The target was a glycosyl hydrolase family 31 C-terminal domain-containing protein from unclassified Roseateles, possibly just one domain of it.

Target sequence: MFTESGEVDFYLPEGTWTHLLSGEKKPGGRWHKETHGFLSMPLYAAPGSVIPWGAETEKPDYDYASGTVLRVFELADGQSAGFTVVGPDGSVAARGRVSRSGGQYTAEVTEGALRDWALDVDGQRSPVLGQGRELRWGD

Starting minibinder: MRDLVEFFRRLGSFFPDPRDEREFLRRAFAFLRRVAEEYGSPGAYRRLLEALAEFLEEEVERFSGSLSRRELRRFLRIIFNIRNLLANQPPAAQ

Predicted structure:
């Protein structure tokens, strides 16, 4: 048993970070020290990021090549963020941008194409868009 | 903290043959032991995700004959999620 413990020390830059699996939020701008066994991993989305996400394994009817949900985390009013959708082999299927104005979010696919896609803004999911390059969601 | 252990247990449950499940889990926990030594440095997070994606891609190839069409798609979707997290990481802190 080594005593370095290597206890997980990691730095999160300033802003509110969101755990991708639990949804828990953690303040940045500091080092974090978590005592984990080697069997844990901190999976955090940066503020102002857009993470493409496929259906969970509990929904076997979903085609992994369609049904992408663009998960938006902590996008500030007036900001935009780019996204890149990659397939399982690492190739790029689409690129785009999500922008926010007040409570309204606009996602646009600028390269490639997506089918049956949606936005998820901090846990609130838009209706699915069957075809199209632009999706507007919010208040 | 149980995220990766629970993650691998769920993947193991995709295997109908308990012998394949045991072998997959044995390989998965050996992988975790190997990468744990890099855990906790500023660059380790990205390297961990890259290693995890590569490991899962190799295991899908190794065990594809043991998985139904449905479970294979679920497995590939998980790899899709990891690849997309990697591709959409913010630049180094600025």
């Amino acid at each position: 048993m080594f005593t370095e413990s290597g206890e997980v020390d990691f730095y999160l830059p300033e802003g509110t970070w969101t755990h991708l699996l639990s949804g828990e939020k953690k303040p940045g701008g500091r080092w974090h020290k978590e005592t984990h066994g080697f069997l844990s991993m901190p999976l955090y989305a940066a503020p102002g990021s857009v993470i493409p996400w496929g259906a969970e394994t509990e929904k076997p009817d979903y085609d992994y090549a369609s049904g992408t949900v663009l998960r938006v985390f902590e996008l500030a009013d007036g900001q935009s963020a780019g996204f890149t959708v990659v397939g399982p082999d690492g190739s790029v299927a689409a690129r785009g941008r999500v922008s926010r104005s007040g409570g309204q979010y606009t996602a646009e696919v600028t390269e490639g194409a997506l089918r049956d896609w949606a936005l998820d803004v901090d846990g609130q999911r838009s209706p699915v868009l069957g075809q199209g390059r632009e999706l507007r969601w919010g208040d | 903290m149980r995220d990766l252990v629970e993650f691998f247990r769920r993947l193991g449950s995709f295997f109908p043959d308990p012998r394949d499940e045991r072998e997959f889990l044995r390989r998965a926990f050996a992988f975790l032991r190997r990468v744990a030594e890099e855990y906790g440095s500023p660059g380790a997070y990205r390297r961990l995700l890259e290693a995890l994606a590569e490991f899962l891609e190799e295991e899908v190839e190794r065990f594809s004959g043991s998985l139904s069409r449905r479970e294979l798609r679920r497995f590939l979707r998980i790899i899709f999620n990891i690849r997309n997290l990697l591709a959409n990481q913010p630049p180094a802190a600025q």

All structures and binding changes were computed predictions, not laboratory measurements.

The first mutant changed the binder's Y to L at position 45, R to W at 77 and N to D at 84, and was predicted to diminish binding sharply. Y45 had rested on target L43, R77 on target G54 and A55, and N84 had hydrogen-bonded to the target's V86 backbone. No reliable pose emerged, leaving the cause unresolved.

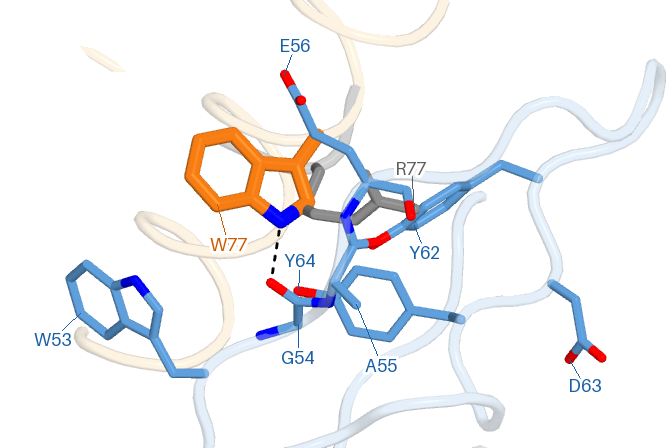
R to W at binder position 77 near target G54 and A55, with the old side chain gray, the new one orange and target residues blue. In every panel, a dashed line is a polar contact in that particular model; the discussion ignores those that don't recur across predictions.

L to V at position 4 with N to I at 88 was predicted to impair binding severely. Binder L4 had contacted target M41, and N88 had hydrogen-bonded to the target's T84 backbone. Isoleucine's side chain cannot make that bond, which may help explain why the mutant could not be placed with confidence.

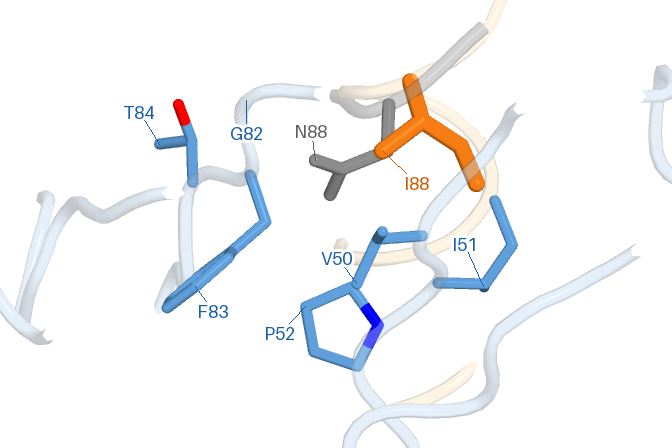
N to I at 88, overlaid on the earlier pose, near target P52 and T84.

F to K at position 80 and N to L at 81 were predicted to diminish binding greatly. Binder F80 had covered target W53, G54 and V85 through P88, while N81 bonded to the target's G54 backbone. The pose became uncertain, plausibly because both an aromatic surface and a polar anchor were gone.

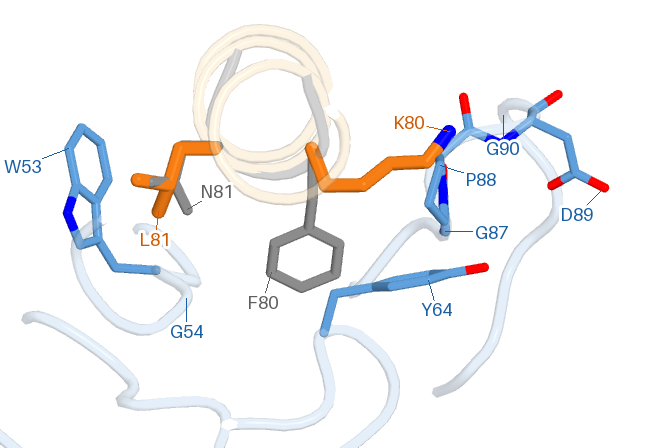
F to K at 80 and N to L at 81, overlaid on the earlier pose, near target W53, G54 and Y64.

E to R at position 37, Y to Q at 45 and F to W at 80 were predicted to improve binding. Binder W80 reached target Y64 and hydrogen-bonded to the target's V86 backbone, which phenylalanine's ring cannot do. Q45 traded packing against target L43 for a bond to the Y44 backbone, while position 37 had no lasting contact before or after. Either new bond may have helped, and all three mutations entered the running best.

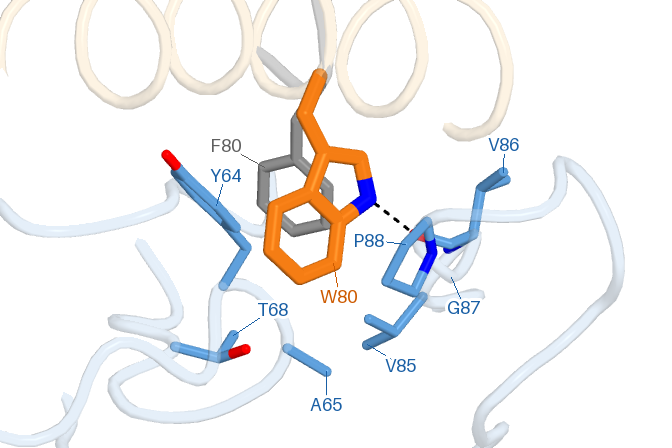
F to W at 80, near target Y64 and V86.

A steep drop in binding was predicted for N to V at position 81 with N to W at 84. Both binder asparagines had bonded to target backbone, at G54 and V86. No dependable pose remained, suggesting that hydrophobic bulk was a poor substitute at one or both sites.

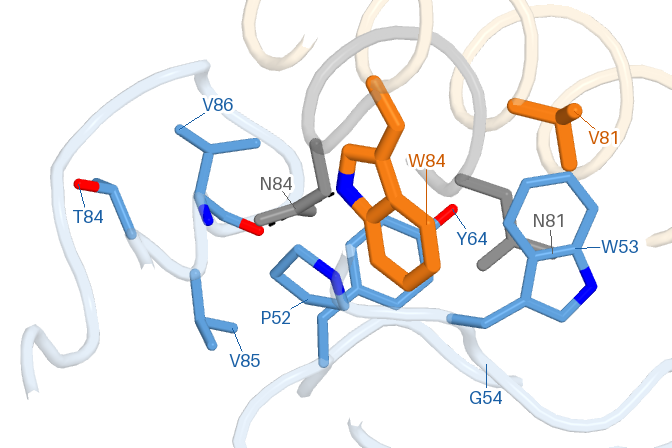
N to V at 81 and N to W at 84, near target W53, G54 and V86.

V to R at position 5, Q back to Y at 45 and N to F at 81 were predicted to impair binding. Binder R5 only grazed target F38, while Y45 lay against target W17, P42 and Y44 and made backbone hydrogen bonds. F81 stayed on target W53 but lost the G54 bond, perhaps outweighing those gains.

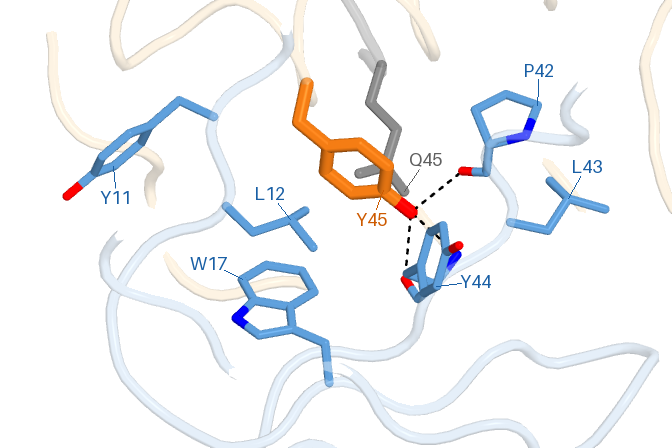
Q to Y at 45, near target W17, P42 and Y44.

The next mutant, N to V at position 84, Q to V at 89 and P to F at 90, was predicted to diminish binding drastically. The original binder residues had bonded to the target's V86 and Y44 backbones and rested on its A46, respectively. With no trustworthy pose, the removal of two amides was only a possible explanation.

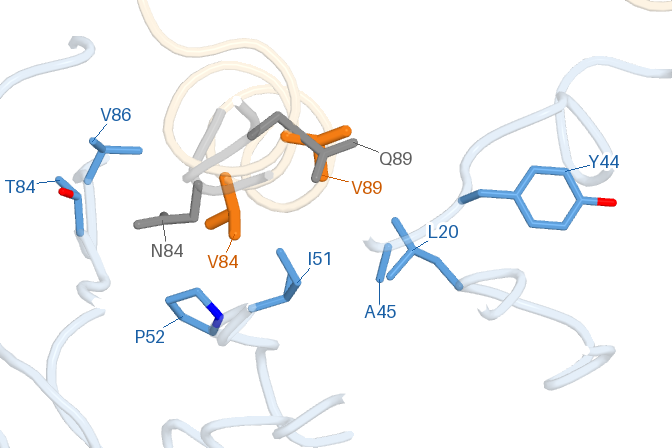
N to V at 84 and Q to V at 89, near target Y44, P52 and V86.

Pairing N to L at position 81 with Q to V at 89 was predicted to impair binding heavily. The mutant could not be placed reliably. Neither new side chain could hydrogen-bond to the target's G54 or Y44 backbone, again suggesting that these polar links mattered.

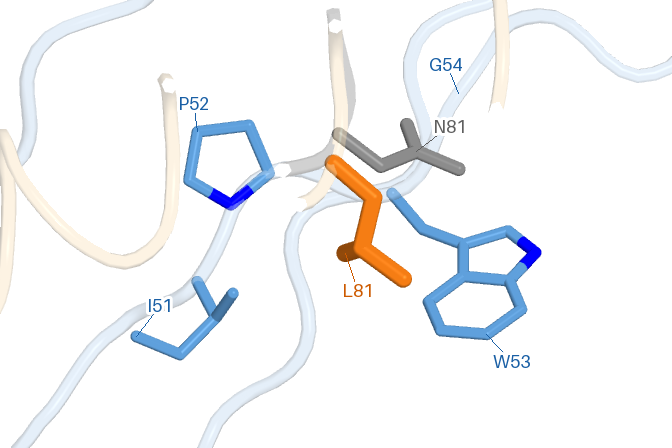
N to L at 81, near target W53 and G54.

Q to F at position 45, N to L at 81 and L to V at 85 were predicted to diminish binding. Binder F45 and L81 packed against the target but lost the bonds to its Y44 and G54 backbones. The shorter V85 kept target L20 and lost I51. A pose survived, so L81 did not invariably abolish it.

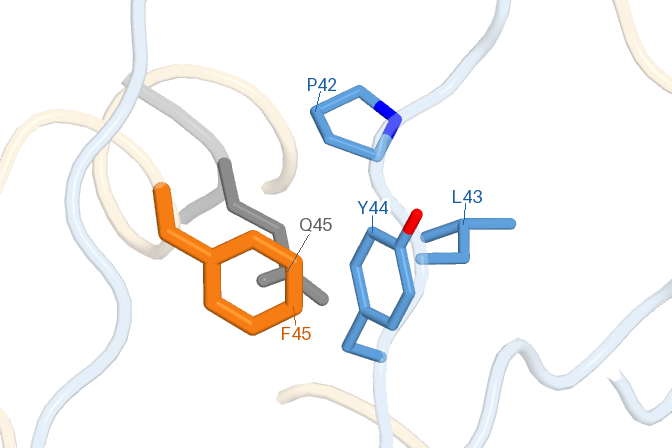
Q to F at 45, near target P42, L43 and Y44.

F to L at position 7 with A to R at 36 was predicted to boost binding. Binder position 7 stayed clear of the target, but R36 reached target F2 and F38, aromatic residues that can accommodate arginine's long chain and flat tip. Binder R10 also gained a salt bridge to target E56. These contacts may explain the gain, and both mutations joined the running best.

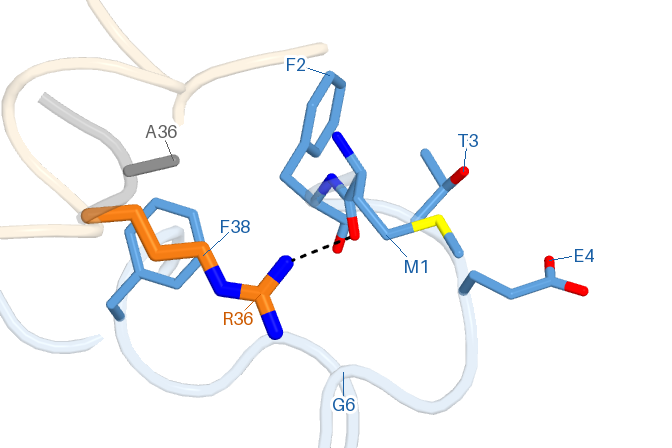
A to R at 36, near target F2 and F38.

V to G at position 5 and P to I at 42 were predicted to impair binding. Binder G5 gave up packing on target F2 and L39 for a backbone bond to L39, and I42 found target L12 and Y44. The binder shifted and its R2 lost a salt bridge to target E24. Glycine may also have loosened the first helix.

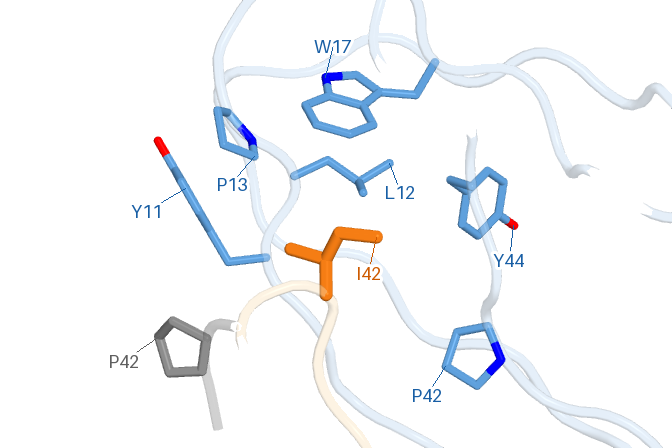
P to I at 42, with the old binder overlaid on the new pose, near target L12 and Y44.

For L to R at position 32, Y to Q at 39 and N to D at 84, the prediction was greatly diminished binding, with no credible pose. Binder L32 and Y39 had covered hydrophobic target residues, including L39, F38 and M41. Unlike asparagine, a charged aspartate cannot donate a hydrogen bond to a backbone carbonyl, so all three mutations were suspects.

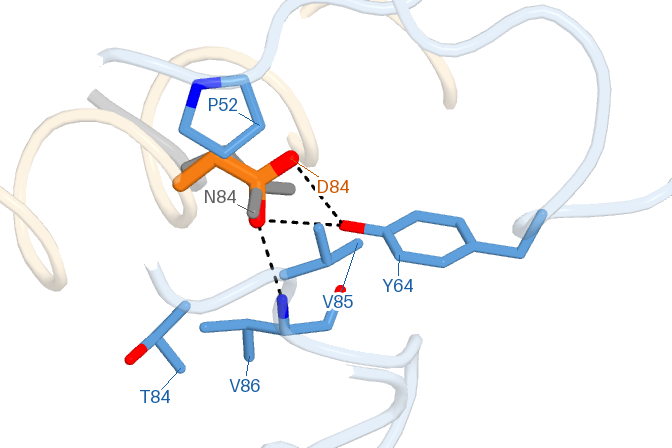
N to D at 84, near target P52 and V86.

V to G at position 5 with L to F at 48 was predicted to diminish binding. Binder G5 scarcely reached target L39, and F48 contacted target M41 and L43 instead of P42. Binder R2 again lost target E24, hinting that the shared glycine unsettled the binder's N-terminus.

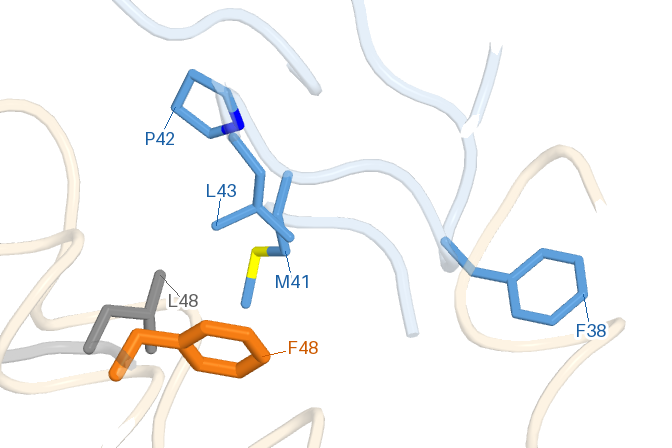
L to F at 48, near target M41, P42 and L43.

L to I at position 4, F to K at 29 and L to V at 76 were predicted to impair binding. Binder K29 added target F38 and V76 settled against target Y64. However, I4 exchanged target L39 for M41 and lost a backbone-to-backbone bond, a possible cost of branching near the main chain.

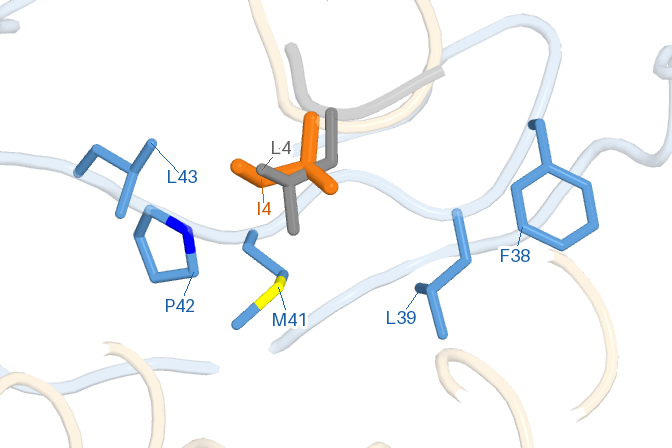
L to I at 4, near target L39, M41 and L43.

Diminished binding was predicted for R to H at position 2 and Q to W at both 45 and 89. The binder moved, its H2 touching target H36 instead of pairing with E24. Both tryptophans reached target W17 and Y44, but the glutamines' backbone bonds disappeared, and the extra packing apparently did not compensate.

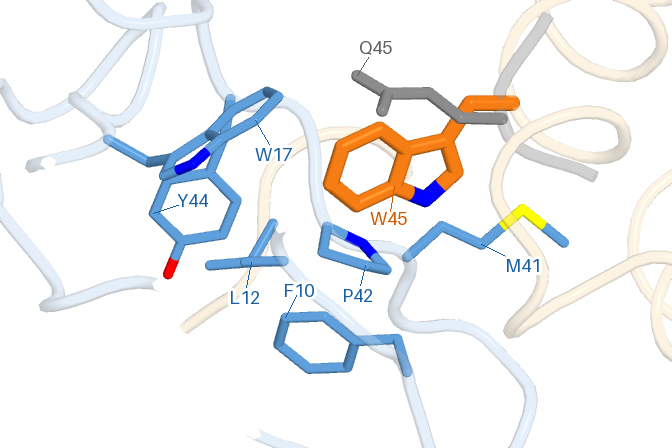
Q to W at 45, near target L12, W17, P42 and Y44.

F to L at position 8, N to Q at 84 and L to I at 85 were predicted to improve binding. Binder Q84 retained an amide and the bond to the target's V86 backbone. I85 kept target L20 and traded I51 for W53, while position 8 made no stable contact. The contacts singled out no cause, and this mutant became the running best.

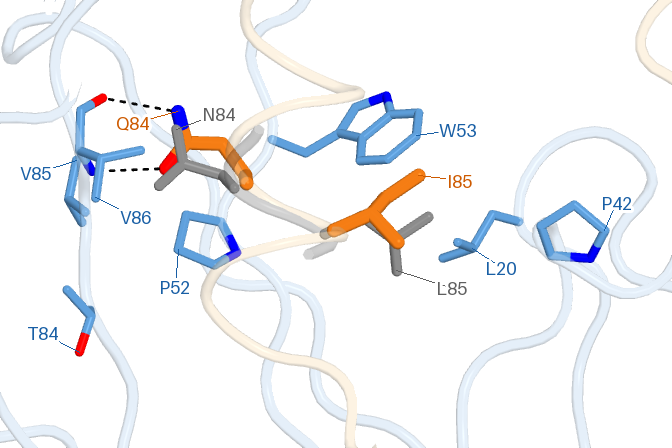
N to Q at 84 and L to I at 85, near target L20, W53 and V86.

R to D at position 2, R to T at 33 and L to E at 48 were predicted to impair binding. In a shifted pose, binder D2 met target G37, abandoning the salt bridges to E24 and E34. T33 lost target F2, and E48 left target F38 for L39 and S40. Reversing the charge beside two glutamates probably contributed.

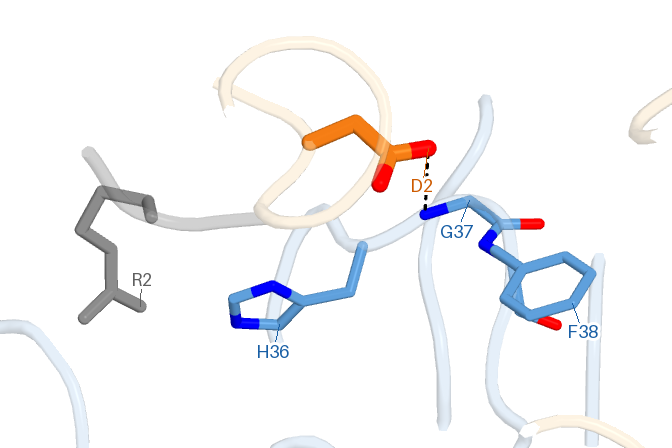
R to D at 2, with the old binder overlaid on the new pose, near target G37.

R to E at position 2, R to L at 33 and N to F at 81 were predicted to diminish binding. Binder E2 kept its backbone bond to target H19 but neither salt bridge, and L33 still touched target F2. F81 spread over target L20, L21 and W53 without bonding to G54, so lost polar contacts were again a plausible cause.

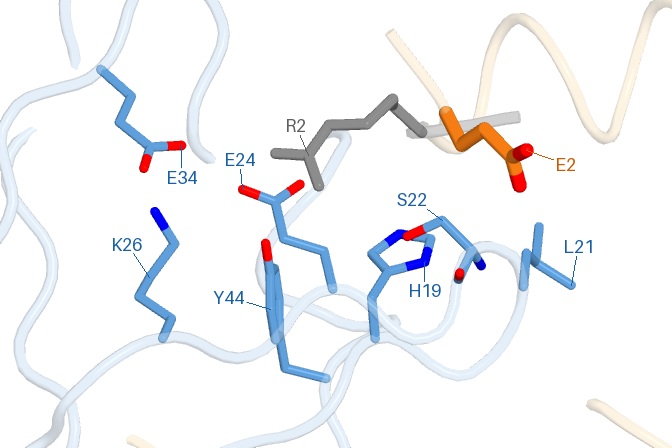
R to E at 2, near target H19, E24 and E34.

R to N at position 2, L to A at 32 and R to Q at 73 were predicted to impair binding. The pose changed, and binder A32 contacted target L39 rather than F2. N2 and Q73 only brushed the target, forfeiting salt bridges to its E24, E34 and E58, which suggested that neutral amides could not replace these charges.

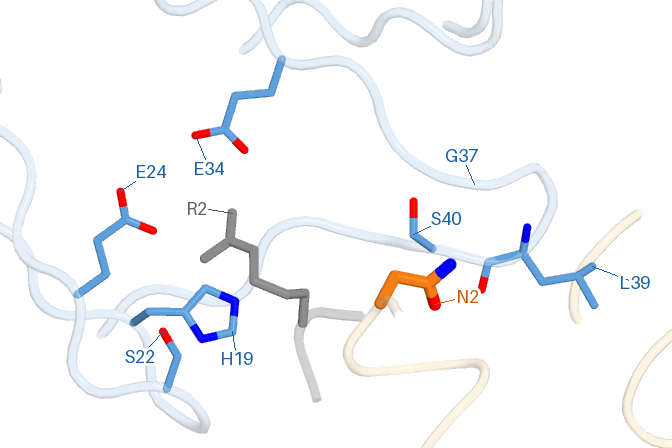
R to N at 2, near target E24, E34 and S40.

The best design overall was the mutant that added L8, Q84 and I85, also carrying L7, R36, R37, Q45 and W80. It was predicted to improve binding greatly over the start, with a confidently modelled interface.

Final sequence: MRDLVELLRRLGSFFPDPRDEREFLRRAFAFLRRVRREYGSPGAQRRLLEALAEFLEEEVERFSGSLSRRELRRFLRIIWNIRQILANQPPAAQ

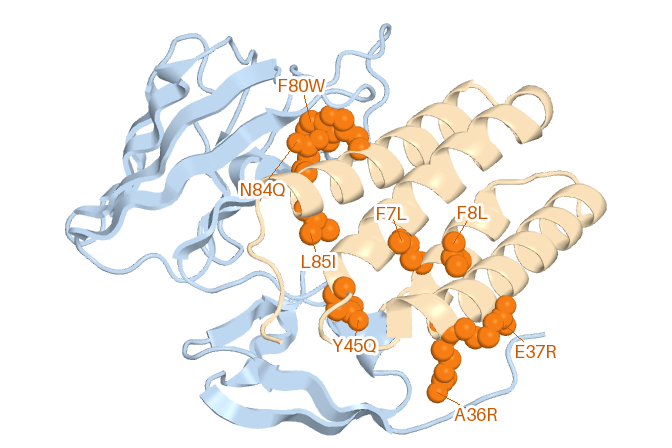
The final complex, with the target pale blue, the binder pale orange and side chains that differ from the start as orange spheres.

Because mutations always came in groups, individual preferences remained inferences. The predictions favored a fourth binder helix combining packing with hydrogen bonds to the target's backbone: W80 against target W53, Y64 and V85 and bonded to V86, amides at 81, 84 and 88 bonded to G54, V86 and T84, and I85 against L20 and W53. Nearby, they favored glutamine at binder positions 45 and 89.

Elsewhere, they favored binder L4 against target L39 and L43, and binder L32, R33, R36 and L48 over target F2 and F38. Binder arginines at 2, 10, 73 and 74 suited the target's E24, E34, E56 and E58. The predictions disfavored mutants that replaced the bonding amides with hydrophobic or acidic side chains, removed the positive charge at position 2, or put glycine at position 5.